# Changing a minibinder against the ATP synthase delta subunit

The target was ATP synthase F(1) complex subunit delta, mitochondrial, from Protostomia.

Target sequence: MSCLVLQVYYRDAKVKQIDVPTFSGSIGILPAHVPTLAVLKPGVVHVHEEDGALKKFFVSSGSVTINDDSSVQLLAEEAHPVDRLDSAAIREGVSKAQHELAAATSEVTKAEAQIALECYEALQKALD

Starting binder, 63 residues: SEEMRFLLDNMDRQIAKHEEYLERNRGRDTPKYREVKAALARLRILRERPEKYNPLAIPVKIQ

The predicted pose of the binder on its target:
Amino acid sequence: MSCLVLQVYYRDAKVKQIDVPTFSGSIGILPAHVPTLAVLKPGVVHVHEEDGALKKFFVSSGSVTINDDSSVQLLAEEAHPVDRLDSAAIREGVSKAQHELAAATSEVTKAEAQIALECYEALQKALD
Amino acid sequence: SEEMRFLLDNMDRQIAKHEEYLERNRGRDTPKYREVKAALARLRILRERPEKYNPLAIPVKIQ
Repeated sequence: MSCLVLQVYYRDAKVKQIDVPTFSGSIGILPAHVPTLAVLKPGVVHVHEEDGALKKFFVSSGSVTINDDSSVQLLAEEAHPVDRLDSAAIREGVSKAQHELAAATSEVTKAEAQIALECYEALQKALD
Repeated sequence: SEEMRFLLDNMDRQIAKHEEYLERNRGRDTPKYREVKAALARLRILRERPEKYNPLAIPVKIQ
């Protein structure tokens, strides 16, 4: 079974804050944040909803754009609620990703395998 | 489906934003420039095979 799930979690929603992991560091996105483009690092996105609820999503790879109208577009290849993470599936995924990286023969497949490995290692860390 | 169409439209907008960033910053070989370039390459691959995509892809307005 694939780790991929086709879901849309937020559509035109109003939120207080979004914390995103990026390769340039973690950023907290508040109202009136300067426009920016950042590439997501595998890790946990925190969504602070208007009612005070905190939702946590693990994201693999993707990007976030912050627009000058205060809208935010966050696009990730994989996104899962953290409370749905399965430690056994994650351990198996780390082993599979290590194997695929060792077996990769082209630059495209090697890059894809490296991204998958980084994702599963970040998943292990999210469980700690 | 409407969710697939929404996903594809969001991918196209993100691709355009990455392309704009790379054009505006051409010649500035920074870590961010390289990250955006790699992300664009991945987005283009995913755009070709969108059925493998699991999006957290919604315009979200921050109050």

Every structure and effect on binding described here was a model's estimate, and none was measured.

## The two helices and the strand

The predicted affinity of the first candidate, K17Y+A39I+I58V, trailed that of the parent, the starting design. K17 in the binder's first helix had rested on target T65, A39 in its second helix on target V39, and I58 in its strand on target Y9. The candidate could not be placed reliably, so neither its new contacts nor the responsible change could be identified.

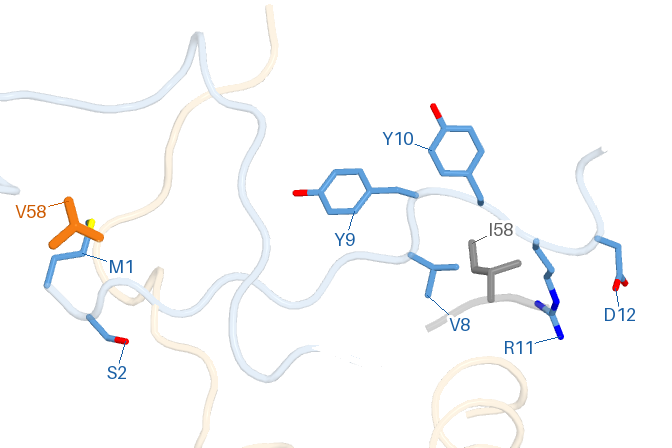
I58V laid onto the parent's pose near target V8, Y9 and Y10, with the old side chain gray, the new one orange and target residues blue. Throughout, dashed lines are the polar contacts of just the one model drawn; some don't hold up in repeat predictions, and the text doesn't count them.

The F6V+K17E+A57V candidate, modelled with the target, was seemingly a weaker binder. In the first helix, F6 had lain against target R11 and K17 against target T65, while A57 in the strand had no consistent partner. Again the pose was uncertain. Both candidates had replaced K17, but neither isolated its role.

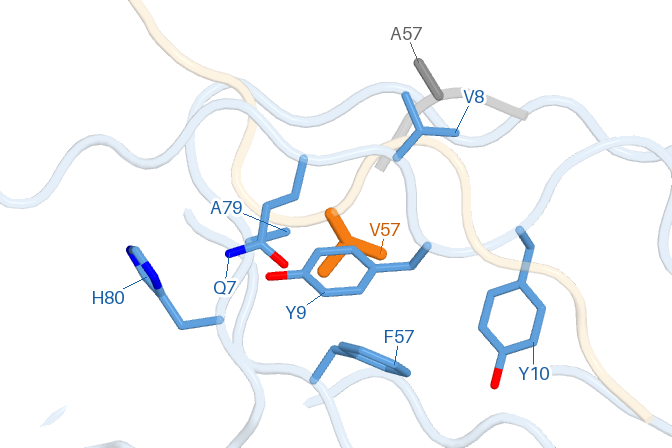
A57V laid onto the parent's pose near target V8, Y9 and Y10.

With R13Y+V36L+E51N, the target was expected to be held about as tightly as before. In the first helix, R13 had only grazed target Q73, whereas tyrosine lay across target T65, N67 and Q73 and hydrogen-bonded to N67. Binder L36 added target V39 to its contact with L37, and loop position 51 stayed uninvolved. The pose shifted, however, and binder Y21 and E35 lost contacts, perhaps cancelling the gains.

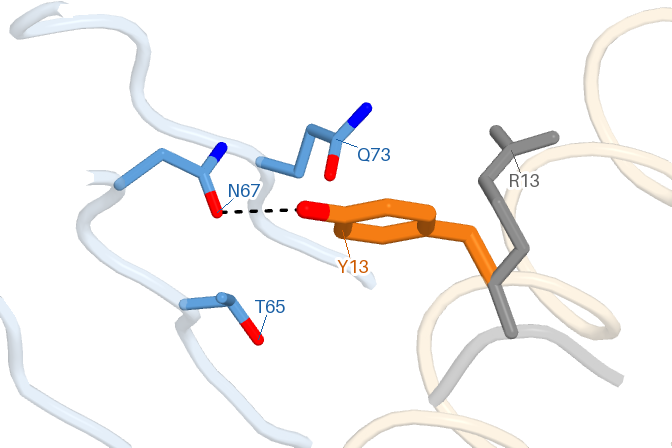
R13Y with target T65, N67 and Q73.

The interface modelled for R42D was likely poorer than the parent's. R42, in the second helix, had merely brushed target S61 and I115, too little to explain why aspartate left no dependable pose. Charge was a plausible reason, since the same helix lay against the acidic target E77. The parent stayed.

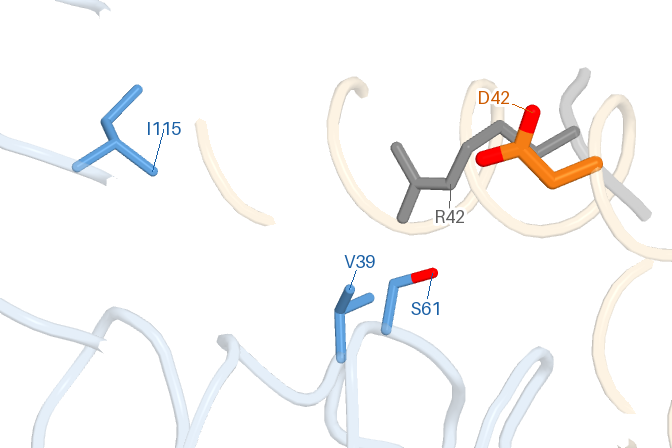
R42D with target V39, S61 and I115.

## Along the strand

P55F left the binder with a stronger predicted hold. The proline at the start of the strand had made no lasting contact, whereas phenylalanine settled against target L6, L75 and E77. Its neighbours engaged too: binder N54 and L56 formed backbone hydrogen bonds with target E78 and A76, and L56 reached target F57. Removing proline probably eased strand pairing while the ring covered nonpolar surface. This candidate became the parent.

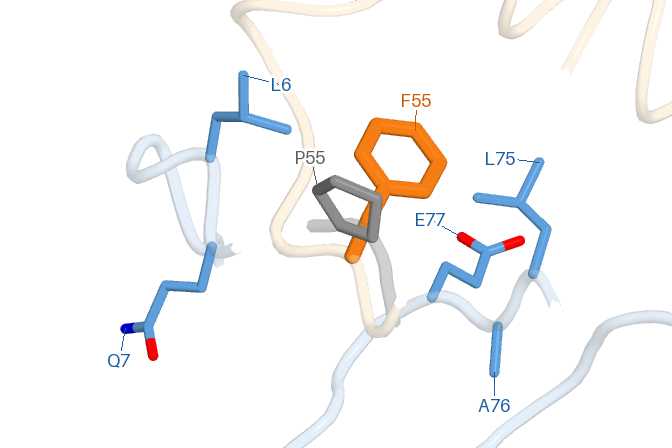
P55F with target L6, L75 and E77.

Carrying P59D, the binder was predicted to be far stronger than the parent. Further along the strand, P59 had shared a backbone hydrogen bond with target D12. Aspartate paired with the backbone of target Y10, and also touched and hydrogen-bonded to target Q73. Proline has no amide hydrogen to donate, so supplying one probably filled a gap in the sheet formed with the target. Binder E3 and F6 also came onto target Y9. P59D was carried forward.

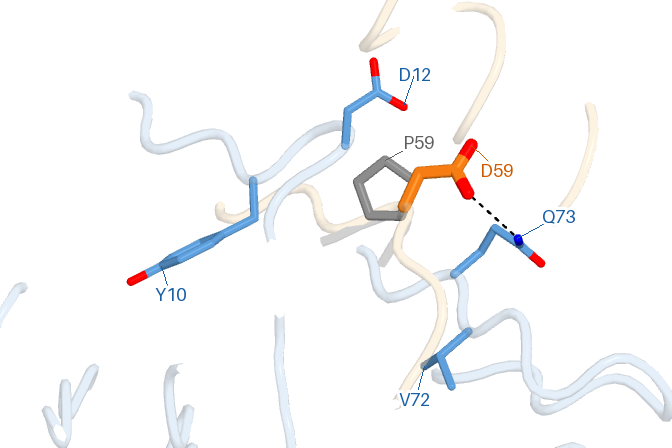
P59D with target Y10, D12 and Q73.

## The helical face

The computed affinity with E35D roughly equalled the parent's. In the second helix, glutamate had touched target F23 and V39, and the shorter aspartate reached only V39. The F23 contact apparently counted for little, and the parent stayed.

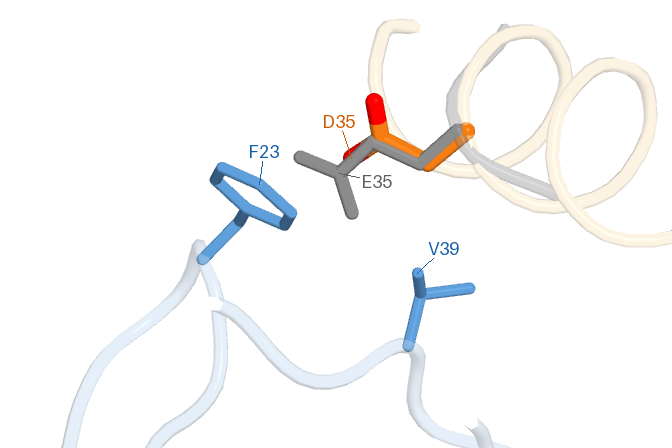
E35D with target F23 and V39.

Modelled in complex, N10L+E35Q+V36F appeared to be a stronger binder. In the first helix, N10 had touched target L75 and hydrogen-bonded to the backbone of target L74; leucine gave up that bond and lay against target Q73 and L75. In the second helix, Q35 kept the contacts with target F23 and V39 without the charge, and F36 covered target L37, A38 and V39, where valine had reached only L37. Better burial of nonpolar surface was a reasonable explanation, though no single change could be credited. All three passed into the new parent.

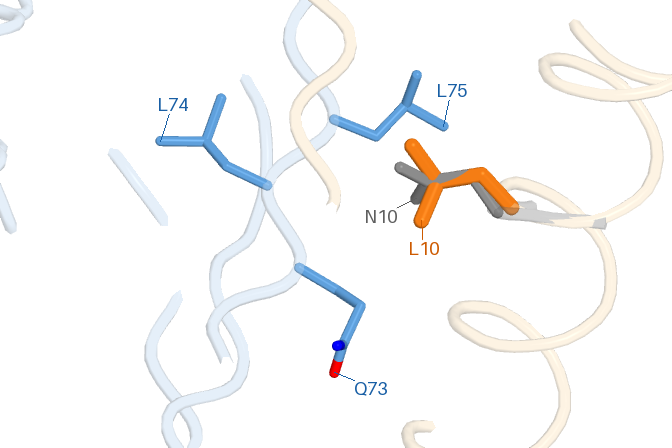
N10L with target Q73, L74 and L75.

## The second helix, the loop and the strand

Had I45V+L46R+K52R been adopted, the predicted grip on the target would have been much the same. Binder position 45 remained out of contact, and R52 in the loop only skimmed target V5. At position 46 of the second helix, leucine had leaned on target E77; arginine did so too and formed salt bridges with target E77 and E78. Such pairs often gain little, because the charges must give up favourable contact with water.

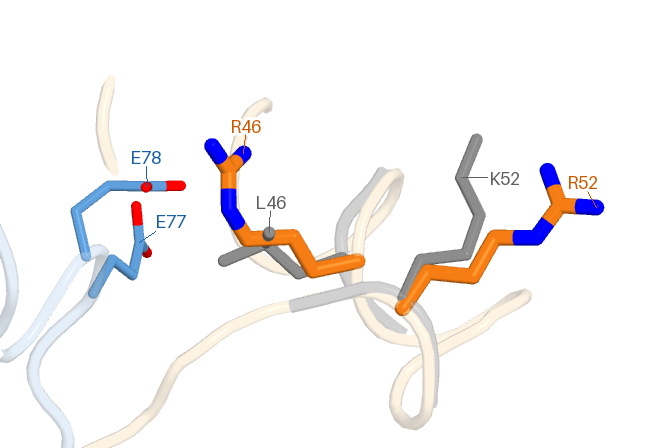
L46R and K52R with target E77 and E78.

I45V alone gave a modelled interface about as good as the parent's. Neither side chain at this second-helix position engaged the target, so losing a methyl group presumably cost nothing there.

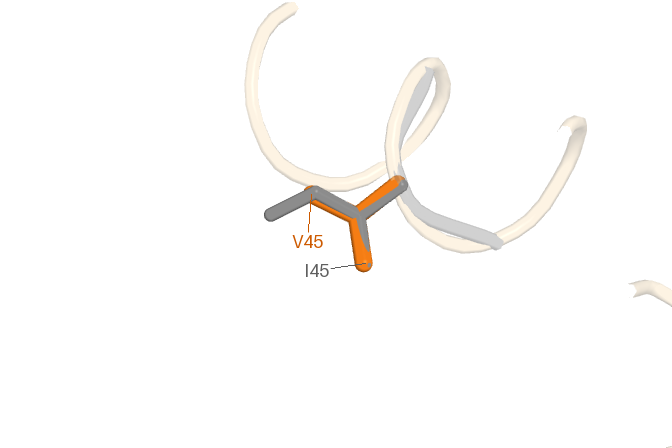
I45V, with no target residue near enough to draw.

F55K left the binder weaker in the prediction. Lysine still paired with the target's backbone, at L6 and V8, and touched target Q7, but the ring's contacts with target L75 and E77 were gone. A flexible, charged side chain probably suited this partly nonpolar site poorly, even with an acid nearby. F55 was retained.

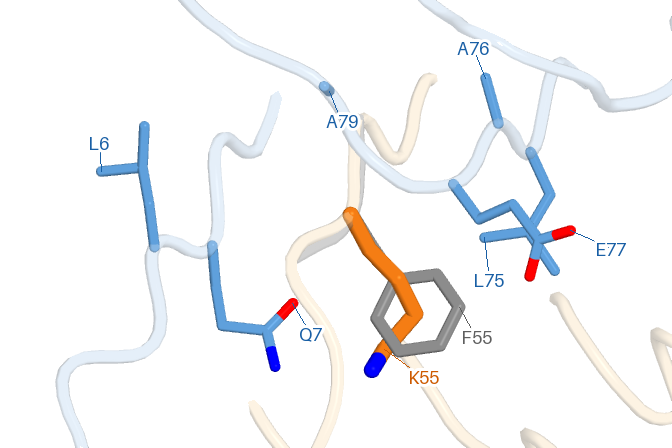
F55K with target L6, Q7, L75 and E77.

Carrying K52R alone, the binder was expected to be no different from the parent. Neither lysine nor arginine at this loop position held on to the target, and the charge was unchanged.

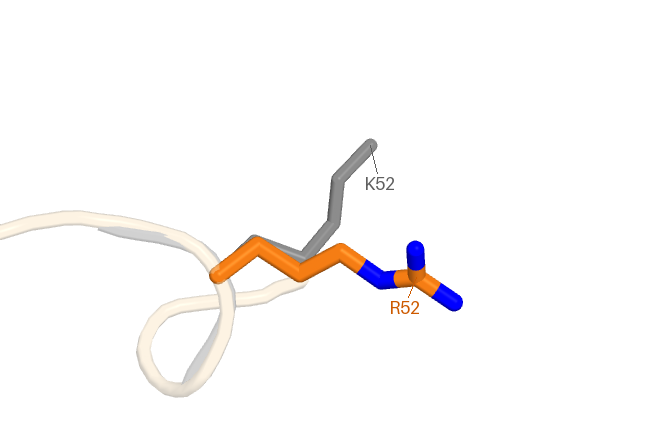
K52R, with no target residue close enough to show.

The predicted affinity of F55V+I58V+D59H was about level with the parent's. All three positions lay in the binder's strand and kept backbone pairing with the target. V58 lost target I18 but still touched Y10 and L74. H59 reproduced the bonds that aspartate made to target Y10, D12 and Q73, suggesting that negative charge was dispensable there.

Binder V55 lost target L75 and E77, just as lysine had, so those contacts alone seemed not to explain the lysine result. Valine is nonpolar and favours strands, which may have been enough, although the accompanying changes could have masked a cost. The parent stayed.

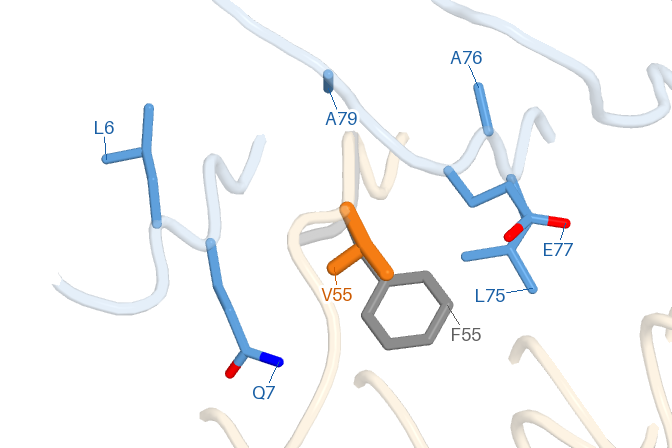
F55V with target L6, Q7, L75 and E77.

## The rim of the helices and the loop

The H18M candidate seemed, as modelled, to bind no differently. In the first helix, histidine had been at the fringe of target V39 and S63, and methionine only brushed S63. Neither appeared to contribute much.

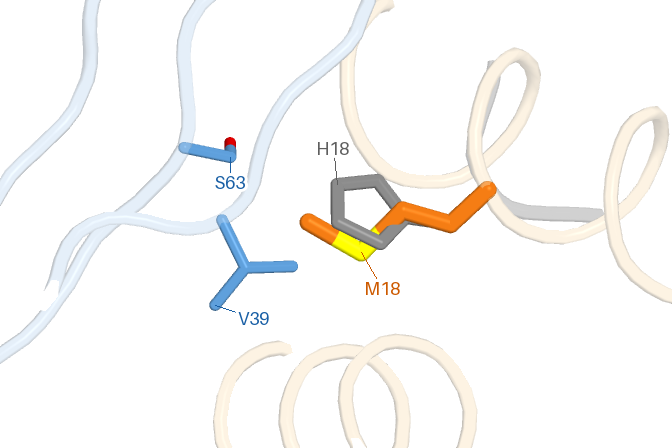
H18M with target V39 and S63.

With H18M+F36I+N54S, the target was predicted to be held about equally tightly. Binder M18 stayed peripheral, and I36 kept target L37 while losing A38 and V39. In the loop, S54 gave up contact with target V5 and its packing against E78, but kept hydrogen bonds to the backbones of target L6 and E78. In this combination at least, the ring at binder position 36 seemed unnecessary.

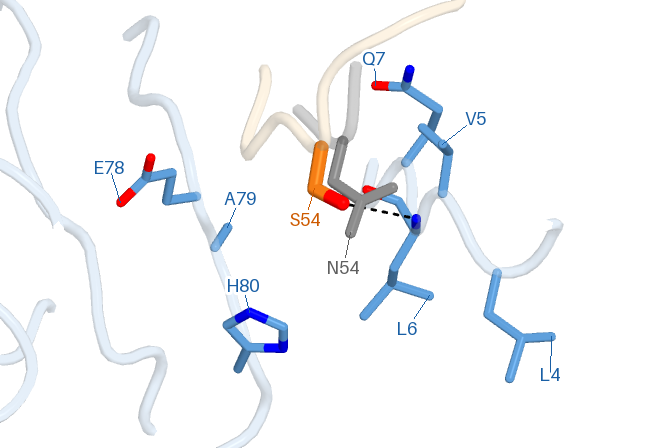
N54S with target V5, L6 and E78.

The interface computed for L46R alone was probably on a par with the parent's. Arginine again added salt bridges with target E77 and E78 where leucine had simply touched E77. Binder R42 and P50 each gained a hydrogen bond and F55 lost one, the same exchange as before, with no evident net benefit.

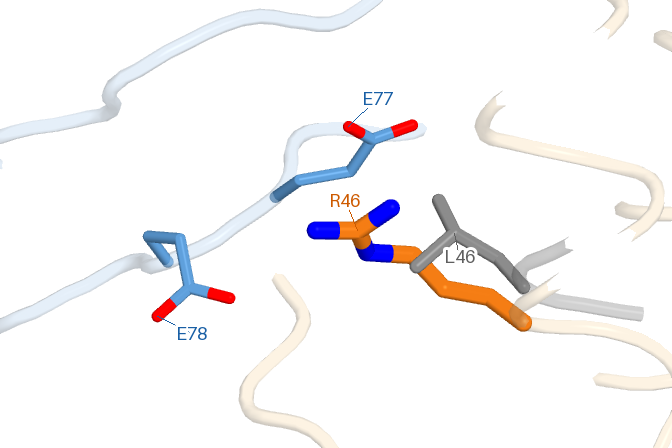
L46R with target E77 and E78.

Y53N left an equally good binder by prediction. This loop residue hydrogen-bonded to target Q7 through its own backbone, which asparagine did just as tyrosine had. The ring appeared to add little.

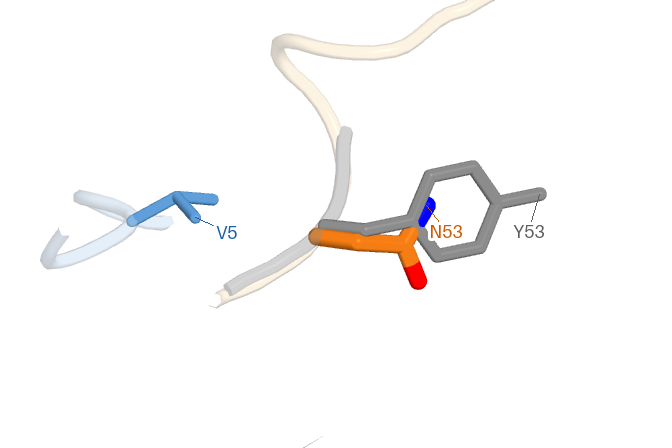
Y53N with target V5.

## Position 59 of the strand

Carrying D59P, the binder was predicted to be far weaker than the parent. The backbone bonds with target Y10 and D12 and the hydrogen bond to target Q73 all disappeared, leaving proline in only glancing contact. Binder Y53 and N54 lost hydrogen bonds as well. Together with the tolerance of histidine, this reversal suggested that the position needed a backbone able to pair, perhaps helped by a polar side chain.

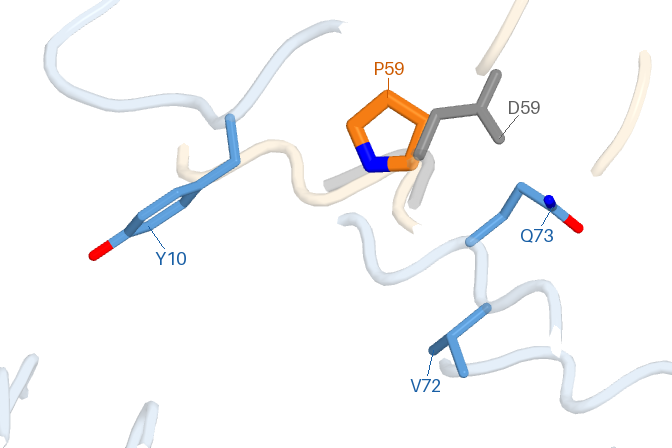
D59P with target Y10, V72 and Q73.

## What the target asks of a binder

The best design was the eighth candidate, which differed from the start by N10L+E35Q+V36F+P55F+P59D. It was predicted to bind far better, with a confidently modelled interface.

Final sequence: SEEMRFLLDLMDRQIAKHEEYLERNRGRDTPKYRQFKAALARLRILRERPEKYNFLAIDVKIQ

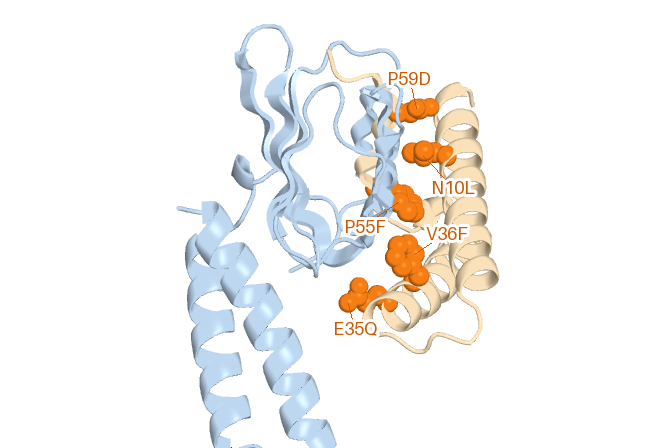
The whole final complex, with the target pale blue, the binder pale orange and side chains that differ from the start as orange spheres.

Above all, the predictions favoured an unbroken binder strand paired with the target on both sides. Binder positions 55, 57 and 59 bonded to the backbone of target V8, Y10 and D12, while 56, 58, 60 and 62 bonded to target A76, L74, V72 and S70. That second set carried nonpolar side chains against target residues such as Y10, I18 and F57. Position 55 favoured phenylalanine, with valine tolerated in combination. Position 59 accepted aspartate or, in combination, histidine, each able to hydrogen-bond to target Q73.

On the helices, the predictions favoured L10, Q35 and F36 as a group, covering target L75 and the patch from L37 to V39. They also supported keeping binder R42, which formed a salt bridge with target E77 in the final model. Extra salt bridges from binder position 46 brought no predicted gain, nor did the changes tried at 18, 45, 52 and 53. The residues to avoid were proline at 59 above all, proline or lysine at 55, and aspartate at 42.